The target is an archaeal protein containing the copper A binding domain of cytochrome oxidase subunit II. The site on it is mostly β-strand surface, bordered by loops and a bit of helix.

Target sequence: MAIILSSVAFESFQAIALYNSKLNDPNAIHVSVTAQRFSWSFNCTSGCGVAGVLTVPHNTTVILDITSIDVFHSFGIPALRVKADAIPGRTNTIWFSAPVGTYRIQCYELCGNGHAFMIAKLNVV

The starting design was an 84-residue minibinder that met this site with five strands: SSYEIKQVSEEEAKELPKGKVLYEITETYTQTFKDDDGEYTRTLETTTIYDKDGNIYVRNKNTIYDKDGNIVSEEEKFLVFKKQ

Structure prediction before any mutation:
């Protein structure tokens, strides 16, 4: 029992350490993600581009700062197993890195009649 | 693999790519959705061009149609990933 609990605690510590390491990566690119009914807005200062599609380089740490300006939403990139809530008044920060490809961005939370409109695309080049 | 990335105007994009093109990929995504007022269709066309110098050129065209097939909005934007 104690060995199993110690193993779980160690894995949790390693996950937090990895998370902090990624957030401090000097080569990471930062993207602000804003949810509203019924769209995703992205803002990128450097290292990526937004022109109707979020475009990032492959094998690069992407840090997402995710919020909402209206109601509760849930940001998702299913193929990358990325999920984070978009909550008014709060910023949730996650990271990912992906190989070259095109990935669907969607809302995991029913947010009204236009929920199906909350589709965007991630292009990894 | 460091890039300088910027959105460029349509006029600038007409002069690009300047280097020899290795290949070009075009991908179209179409989604139909509806609300109480009817159906809408979004078409997102992404063209990615790779040149021999390692630069990448991306064109994104986003078109929304109403239930009758009329264009509600249409936007085209261009990105350049210049290899450093």
């Amino acid at each position: 029992m104690a060995i199993i609990l110690s193993s779980v605690a160690f894995e949790s510590f390693q996950a937090i350490a990895l998370y902090n390491s990624k957030l401090n990566d000097p080569n990471a690119i930062h993207v602000s993600v804003t949810a509203q009914r019924f769209s995703w807005s992205f803002n990128c200062t450097s290292g990526c581009g937004v022109a109707g599609v979020l475009t990032v380089p492959h094998n690069t740490t992407v840090i997402l700062d995710i919020t909402s300006i209206d109601v509760f939403h849930s940001f998702g990139i299913p193929a990358l197993r990325v999920k984070a809530d978009a909550i008014p008044g709060r910023t949730n920060t996650i990271w990912f890195s992906a190989p070259v490809g095109t990935y669907r961005i969607q809302c995991y939370e029913l947010c009204g009649n236009g929920h199906a409109f909350m589709i965007a695309k991630l292009n990894v080049v | 693999s460091s890039y300088e990335i910027k959105q460029v105007s349509e006029e600038e994009a007409k002069e690009l790519p300047k280097g020899k093109v290795l290949y070009e990929i075009t991908e179209t995504y179409t989604q139909t959705f509806k609300d109480d007022d009817g159906e809408y269709t979004r078409t997102l066309e992404t063209t990615t061009i790779y040149d021999k110098d390692g630069n990448i050129y991306v064109r994104n065209k986003n078109t929304i149609y109403d239930k009758d097939g009329n264009i509600v909005s249409e936007e085209e934007k261009f990105l350049v990933f210049k290899k450093q």

Every structure and binding effect below is a computed estimate, presumably a reasonable one, and none was measured. Each step was made on the baseline, meaning the best design up to then, and compared with it.

### Step 1: K34E

With K34E, predicted affinity for the target was about maintained. Binder Lys34, on strand 2, had no steady contact, and glutamate only grazed target Phe117. So little contact may explain why reversing the charge hardly mattered. The baseline kept its lysine.

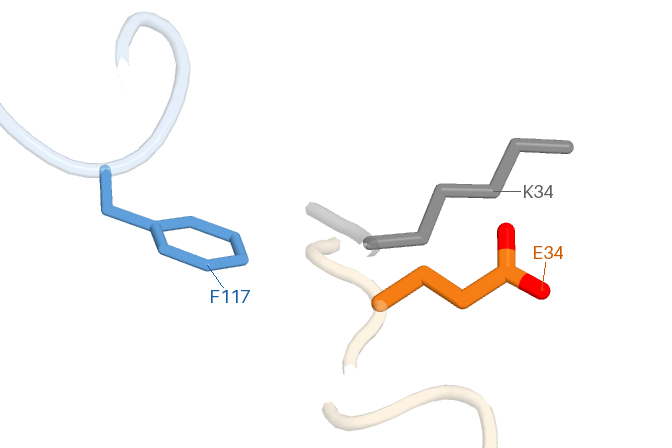
K34E near target Phe117, with the old side chain in gray, the new one in orange and the target in blue. Dashes in these pictures mark polar contacts in a single prediction; the text counts only contacts that most of the models share.

### Step 2: T46S

The binder bearing T46S was predicted to engage the target far more tightly than the baseline did. On strand 3, threonine had only brushed target Val53, Lys121 and Asn123, whereas serine settled against Lys121. Serine keeps the hydroxyl but lacks the methyl, which may have let the strand sit closer. Elsewhere, binder Asp35 and Arg42 reached target Phe38, while some loop contacts lapsed. T46S was carried forward.

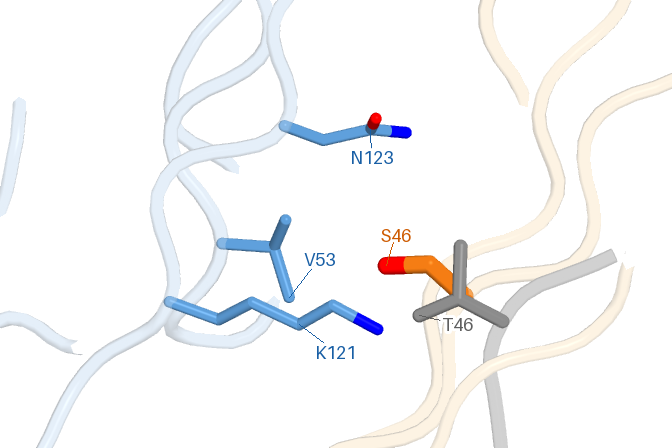
T46S among target Val53, Lys121 and Asn123.

### Step 3: S1T and V58I

Carrying S1T and V58I, the modelled complex appeared less stable than the baseline. Binder position 1, in a loop, made no steady contact either way, and position 58, on strand 4, stayed against target Thr55. However, binder Asn60 lost its hydrogen bond to that threonine. The larger isoleucine may have disturbed it, though neither substitution was tested alone. Both were dropped.

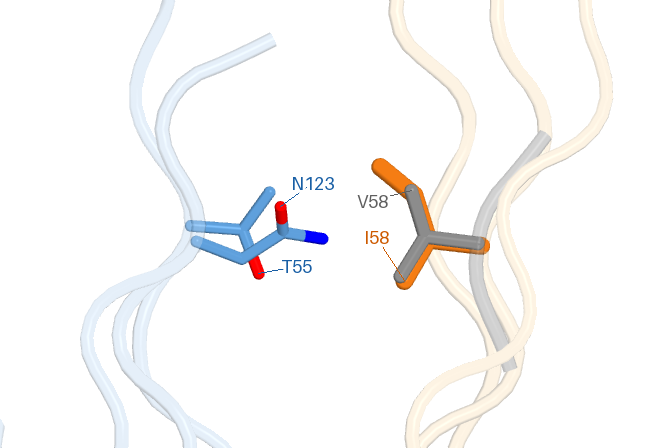
V58I beside target Thr55 and Asn123.

### Step 4: E75S

Consider E75S, which lowered the predicted affinity relative to the baseline. Binder Glu75, on strand 5, had rested against target Ala51, and serine lost that contact. Alanine offers no charge to pair with, so the glutamate's length was probably what counted. Glu75 stayed.

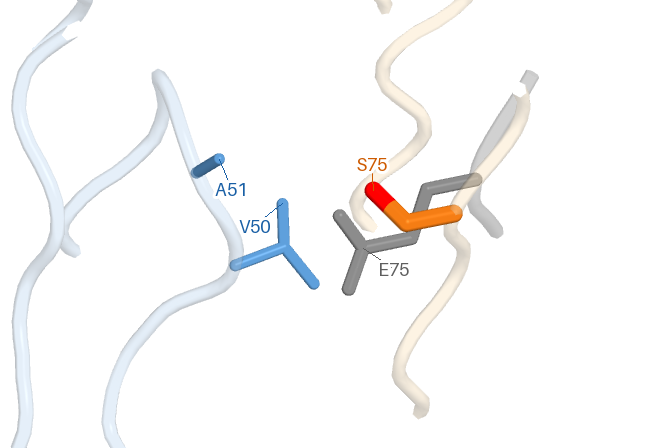
E75S near target Val50 and Ala51.

### Step 5: E27I and L44M

With E27I and L44M, predicted affinity worsened sharply. Binder Glu27 had hydrogen-bonded to target Thr102 and, through its backbone, to Lys121. Binder Leu44, on strand 3, had covered target Gly52, Ile119 and Ala120. The variant could not be placed reliably, leaving no new contacts to interpret. Isoleucine cannot make a side-chain hydrogen bond, but either substitution could have been responsible, and neither was kept.

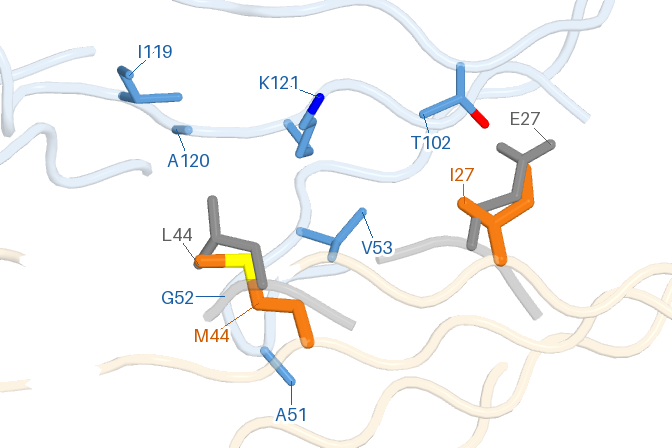
L44M and E27I, with target residues including Gly52, Thr102, Ile119 and Lys121.

### Step 6: D35I and V58L

The binder bearing D35I and V58L was predicted to hold the target far less tightly than the baseline did. Binder Asp35, on strand 2, had lain against target Phe38, and binder Val58 against target Thr55. No trustworthy arrangement of the complex emerged, so the contacts could not explain the loss. The pair was discarded.

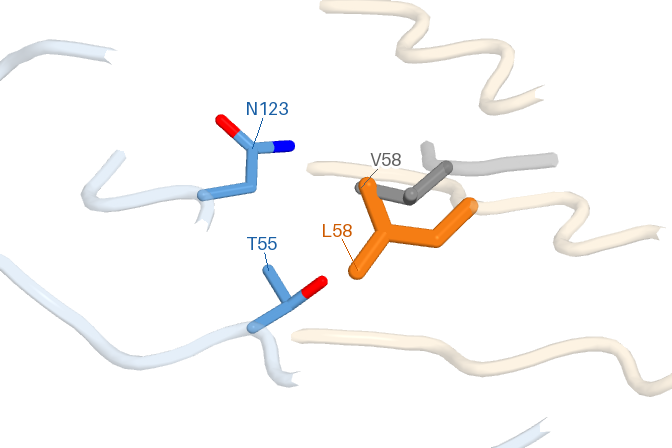
V58L beside target Thr55 and Asn123.

### Step 7: Y3F and L44I

Carrying Y3F and L44I, the computed complex looked less stable than the baseline. Binder position 3, on strand 1, still met target Pro57 without its hydroxyl. At binder position 44, leucine's packing gave way to glancing contacts with target Ala51, Gly52, Val53, Ala120 and Lys121. Isoleucine branches nearer the backbone and may have fitted less well, although its effect was not isolated. The baseline stood.

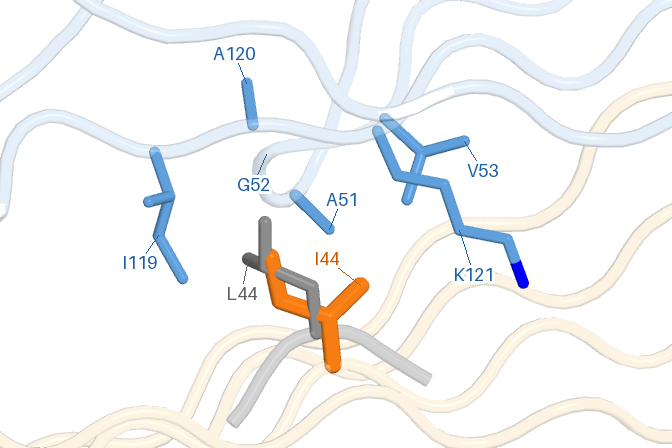
L44I facing target Ala51 to Val53 and Ile119 to Lys121.

### Step 8: T28W, Y29L, Q31F and F33M

Consider T28W, Y29L, Q31F and F33M, all on strand 2. Together they greatly raised the predicted affinity and became the new baseline.

Binder Trp28, like the threonine before it, only skimmed target Lys121. Leu29 kept the tyrosine's contacts with target Arg104 and Lys121 but gave up Thr102 and Tyr103. Phe31 stayed on target Ile119 while losing the glutamine's packing and hydrogen bond with Phe117. Position 33 switched from target Phe38 to Phe117.

Elsewhere, binder Ser46 gained a hydrogen bond to target Lys121, and the Asp35 and Arg42 contacts with target Phe38 disappeared. Nonpolar side chains plausibly suited target Ile119 and the aliphatic stems of Arg104 and Lys121, but no single substitution could be credited.

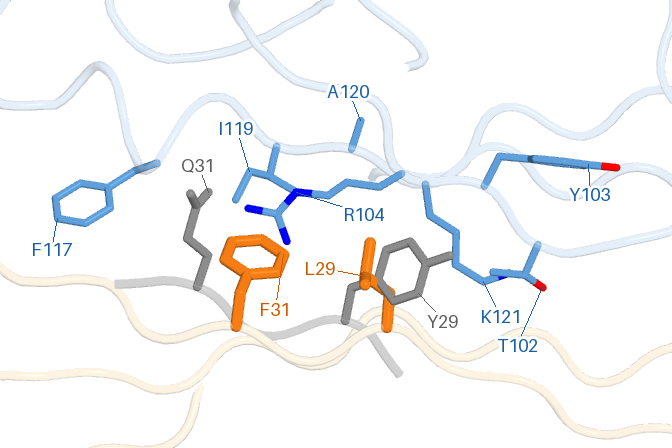
Y29L and Q31F, with target residues including Arg104, Phe117, Ile119 and Lys121.

### Step 9: M33F

With the reversion M33F, computed affinity was about maintained. Both side chains lay against target Phe117, suggesting that either hydrophobic residue could serve and that F33M had not been essential to the previous gain. Met33 remained in the baseline.

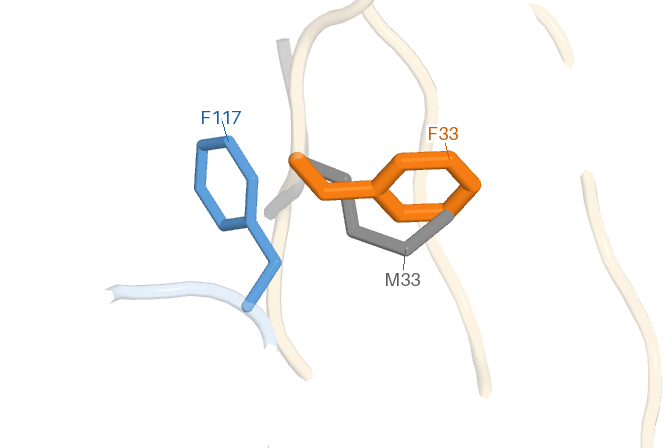
M33F next to target Phe117.

### Step 10: S46D

The binder bearing S46D was expected to engage the target less tightly than the baseline did. Serine had hydrogen-bonded to target Lys121 and Asn123, while aspartate formed a salt bridge with the first and simply touched the second. Binder Leu29 also lost target Arg104, and binder Met33 lost target Phe117. The salt bridge perhaps did not repay the cost of fitting a larger, charged group here. Ser46 stayed.

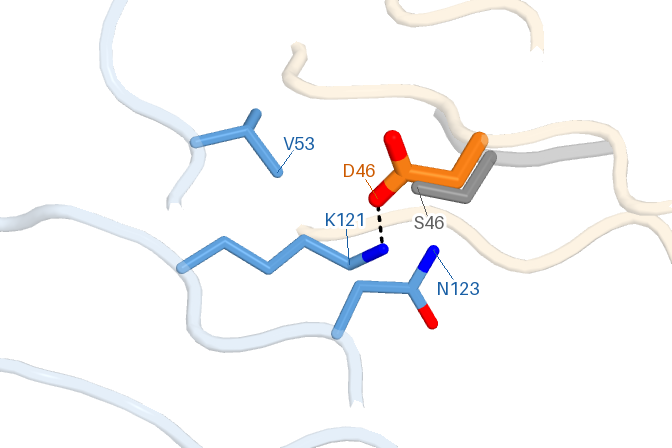
S46D among target Val53, Lys121 and Asn123.

### Step 11: S46I

Carrying S46I, the modelled complex appeared far less stable than the baseline. Isoleucine leaned on target Val53, both of serine's hydrogen bonds vanished, and the binder shifted on the target. Taken with threonine and aspartate, this suggested a position suited to a very small, neutral hydrogen-bonding side chain. S46I was dropped.

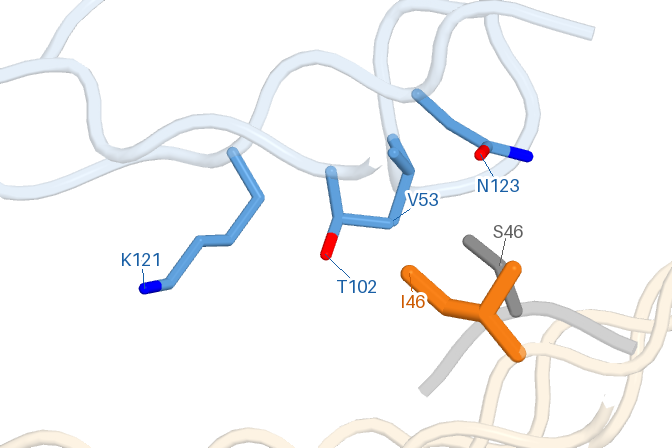
S46I with target Val53, Thr102, Lys121 and Asn123.

### Step 12: E27D and M33F

Consider E27D with M33F, a pair that raised the predicted affinity above the baseline's. Binder Asp27, on strand 2, kept the hydrogen bond to target Thr102, packed against it and added a salt bridge to target Lys121. Position 33 stayed on target Phe117. Since M33F alone had been neutral on this same baseline, the gain likely came from the shorter acid placing its carboxylate better. Both substitutions were carried forward.

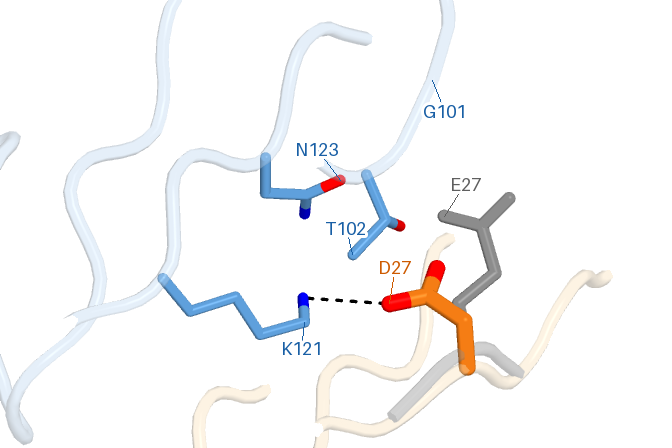
E27D near target Gly101, Thr102, Lys121 and Asn123.

### Step 13: Q7M and F81Y

With Q7M and F81Y, computed affinity worsened greatly. Binder position 7, on strand 1, only grazed target Ser46 and Val50 after the change, much as before. On strand 5, binder Phe81 had nestled among target Thr55, Val56, Pro57 and Val125. Tyrosine hydrogen-bonded to the Thr55 backbone but lost both valines. Its hydroxyl may have drawn the ring off this nonpolar patch, though Q7M could also have contributed. Neither was kept.

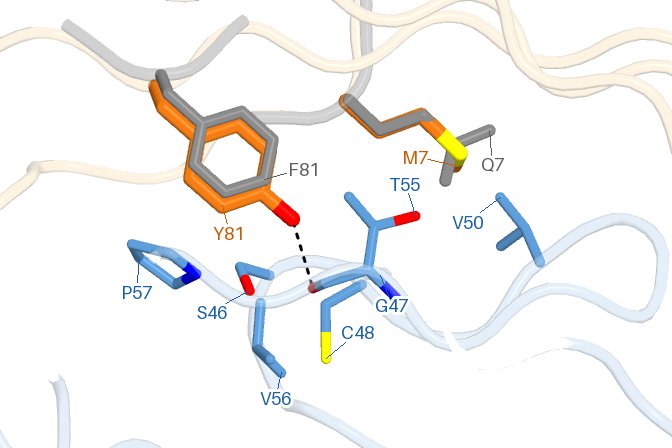
F81Y and Q7M, with target residues including Ser46, Val50, Thr55 and Pro57.

### Step 14: F31L and L44G

The binder bearing F31L and L44G was predicted to grip the target far less tightly than the baseline did. Binder Leu31 still reached target Ile119, but Gly44 lost the leucine's contacts with target Gly52, Ala120 and Lys121. The salt bridge from binder Asp27 went too. Glycine probably left a gap and loosened the strand, although the two effects were not separated. The baseline was unchanged.

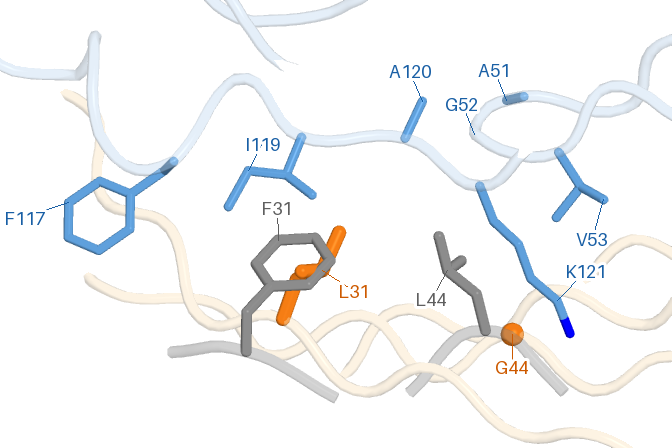
L44G and F31L, with target residues including Gly52, Ile119, Ala120 and Lys121.

### Step 15: L44E

Carrying L44E, the predicted complex looked far less stable than the baseline. Glutamate lay against target Val53 and Lys121 without forming a salt bridge, and no longer covered Gly52 or Ala120. Binder Val58 and Asn60 also lost target Thr55. A charge seemed ill suited to this largely nonpolar spot, and Leu44 was retained.

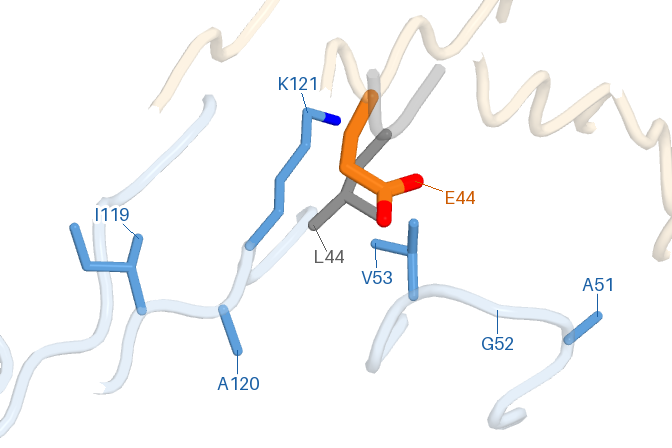
L44E facing target Ala51 to Val53 and Ile119 to Lys121.

### Step 16: L79F

Consider L79F, which left the predicted affinity far below the baseline's. On strand 5, leucine had touched target Cys48, Val50 and Thr55, whereas phenylalanine sat on Gly47, Cys48 and Gly49. Across the interface, binder Leu29 lost target Arg104 and Lys121, hinting that the bulky ring had pushed the sheet out of place. Leu79 stayed.

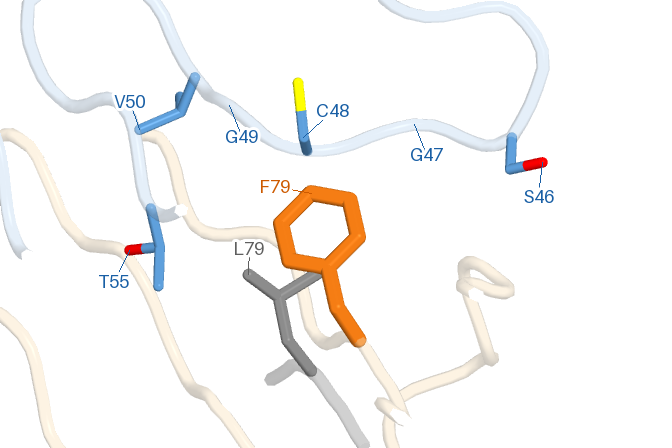
L79F beside target Ser46 to Val50 and Thr55.

### The best design and what the target wants

The best design came from step 12 and differed from the start by E27D, T28W, Y29L, Q31F and T46S. It was predicted to bind far better than the start, with a confidently modelled interface.

Final sequence: SSYEIKQVSEEEAKELPKGKVLYEITDWLTFTFKDDDGEYTRTLESTTIYDKDGNIYVRNKNTIYDKDGNIVSEEEKFLVFKKQ

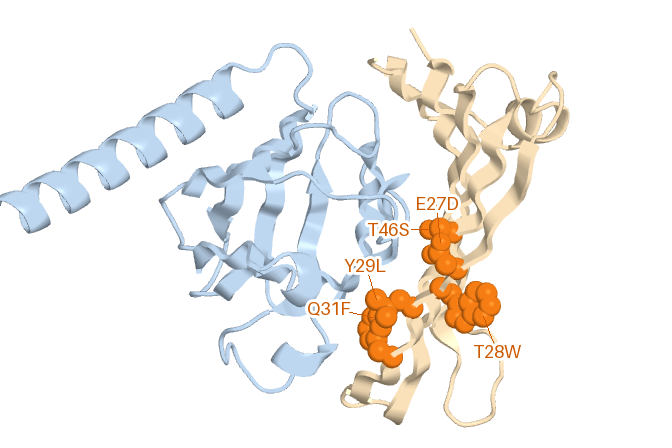
The whole final complex, with the target in pale blue, the binder in pale orange and the side chains that differ from the start as orange spheres.

The predictions favored a binder that surrounded target Lys121, with a short acid at position 27, a small hydroxyl at 46 and leucines at 29 and 44. Alongside, they favored nonpolar cover for target Ile119 and Phe117, from binder Phe31 and either phenylalanine or methionine at 33. Leu29 and Phe31 were supported only as part of a group.

On strand 5, the preferred binder kept Glu75 reaching target Ala51, Leu79 against target Cys48, Val50 and Thr55, and Phe81 on the patch around target Pro57 and Val125. On strand 4, it kept Val58 and Asn60 against target Thr55.

The clearest things to avoid, by these predictions, were bulk or negative charge at binder position 46, an acid at 44, an aromatic ring at 79 and a short side chain at 75. Other replacements for Leu44, larger residues at 58 and tyrosine at 81 also fared poorly, but each was tried only alongside another substitution.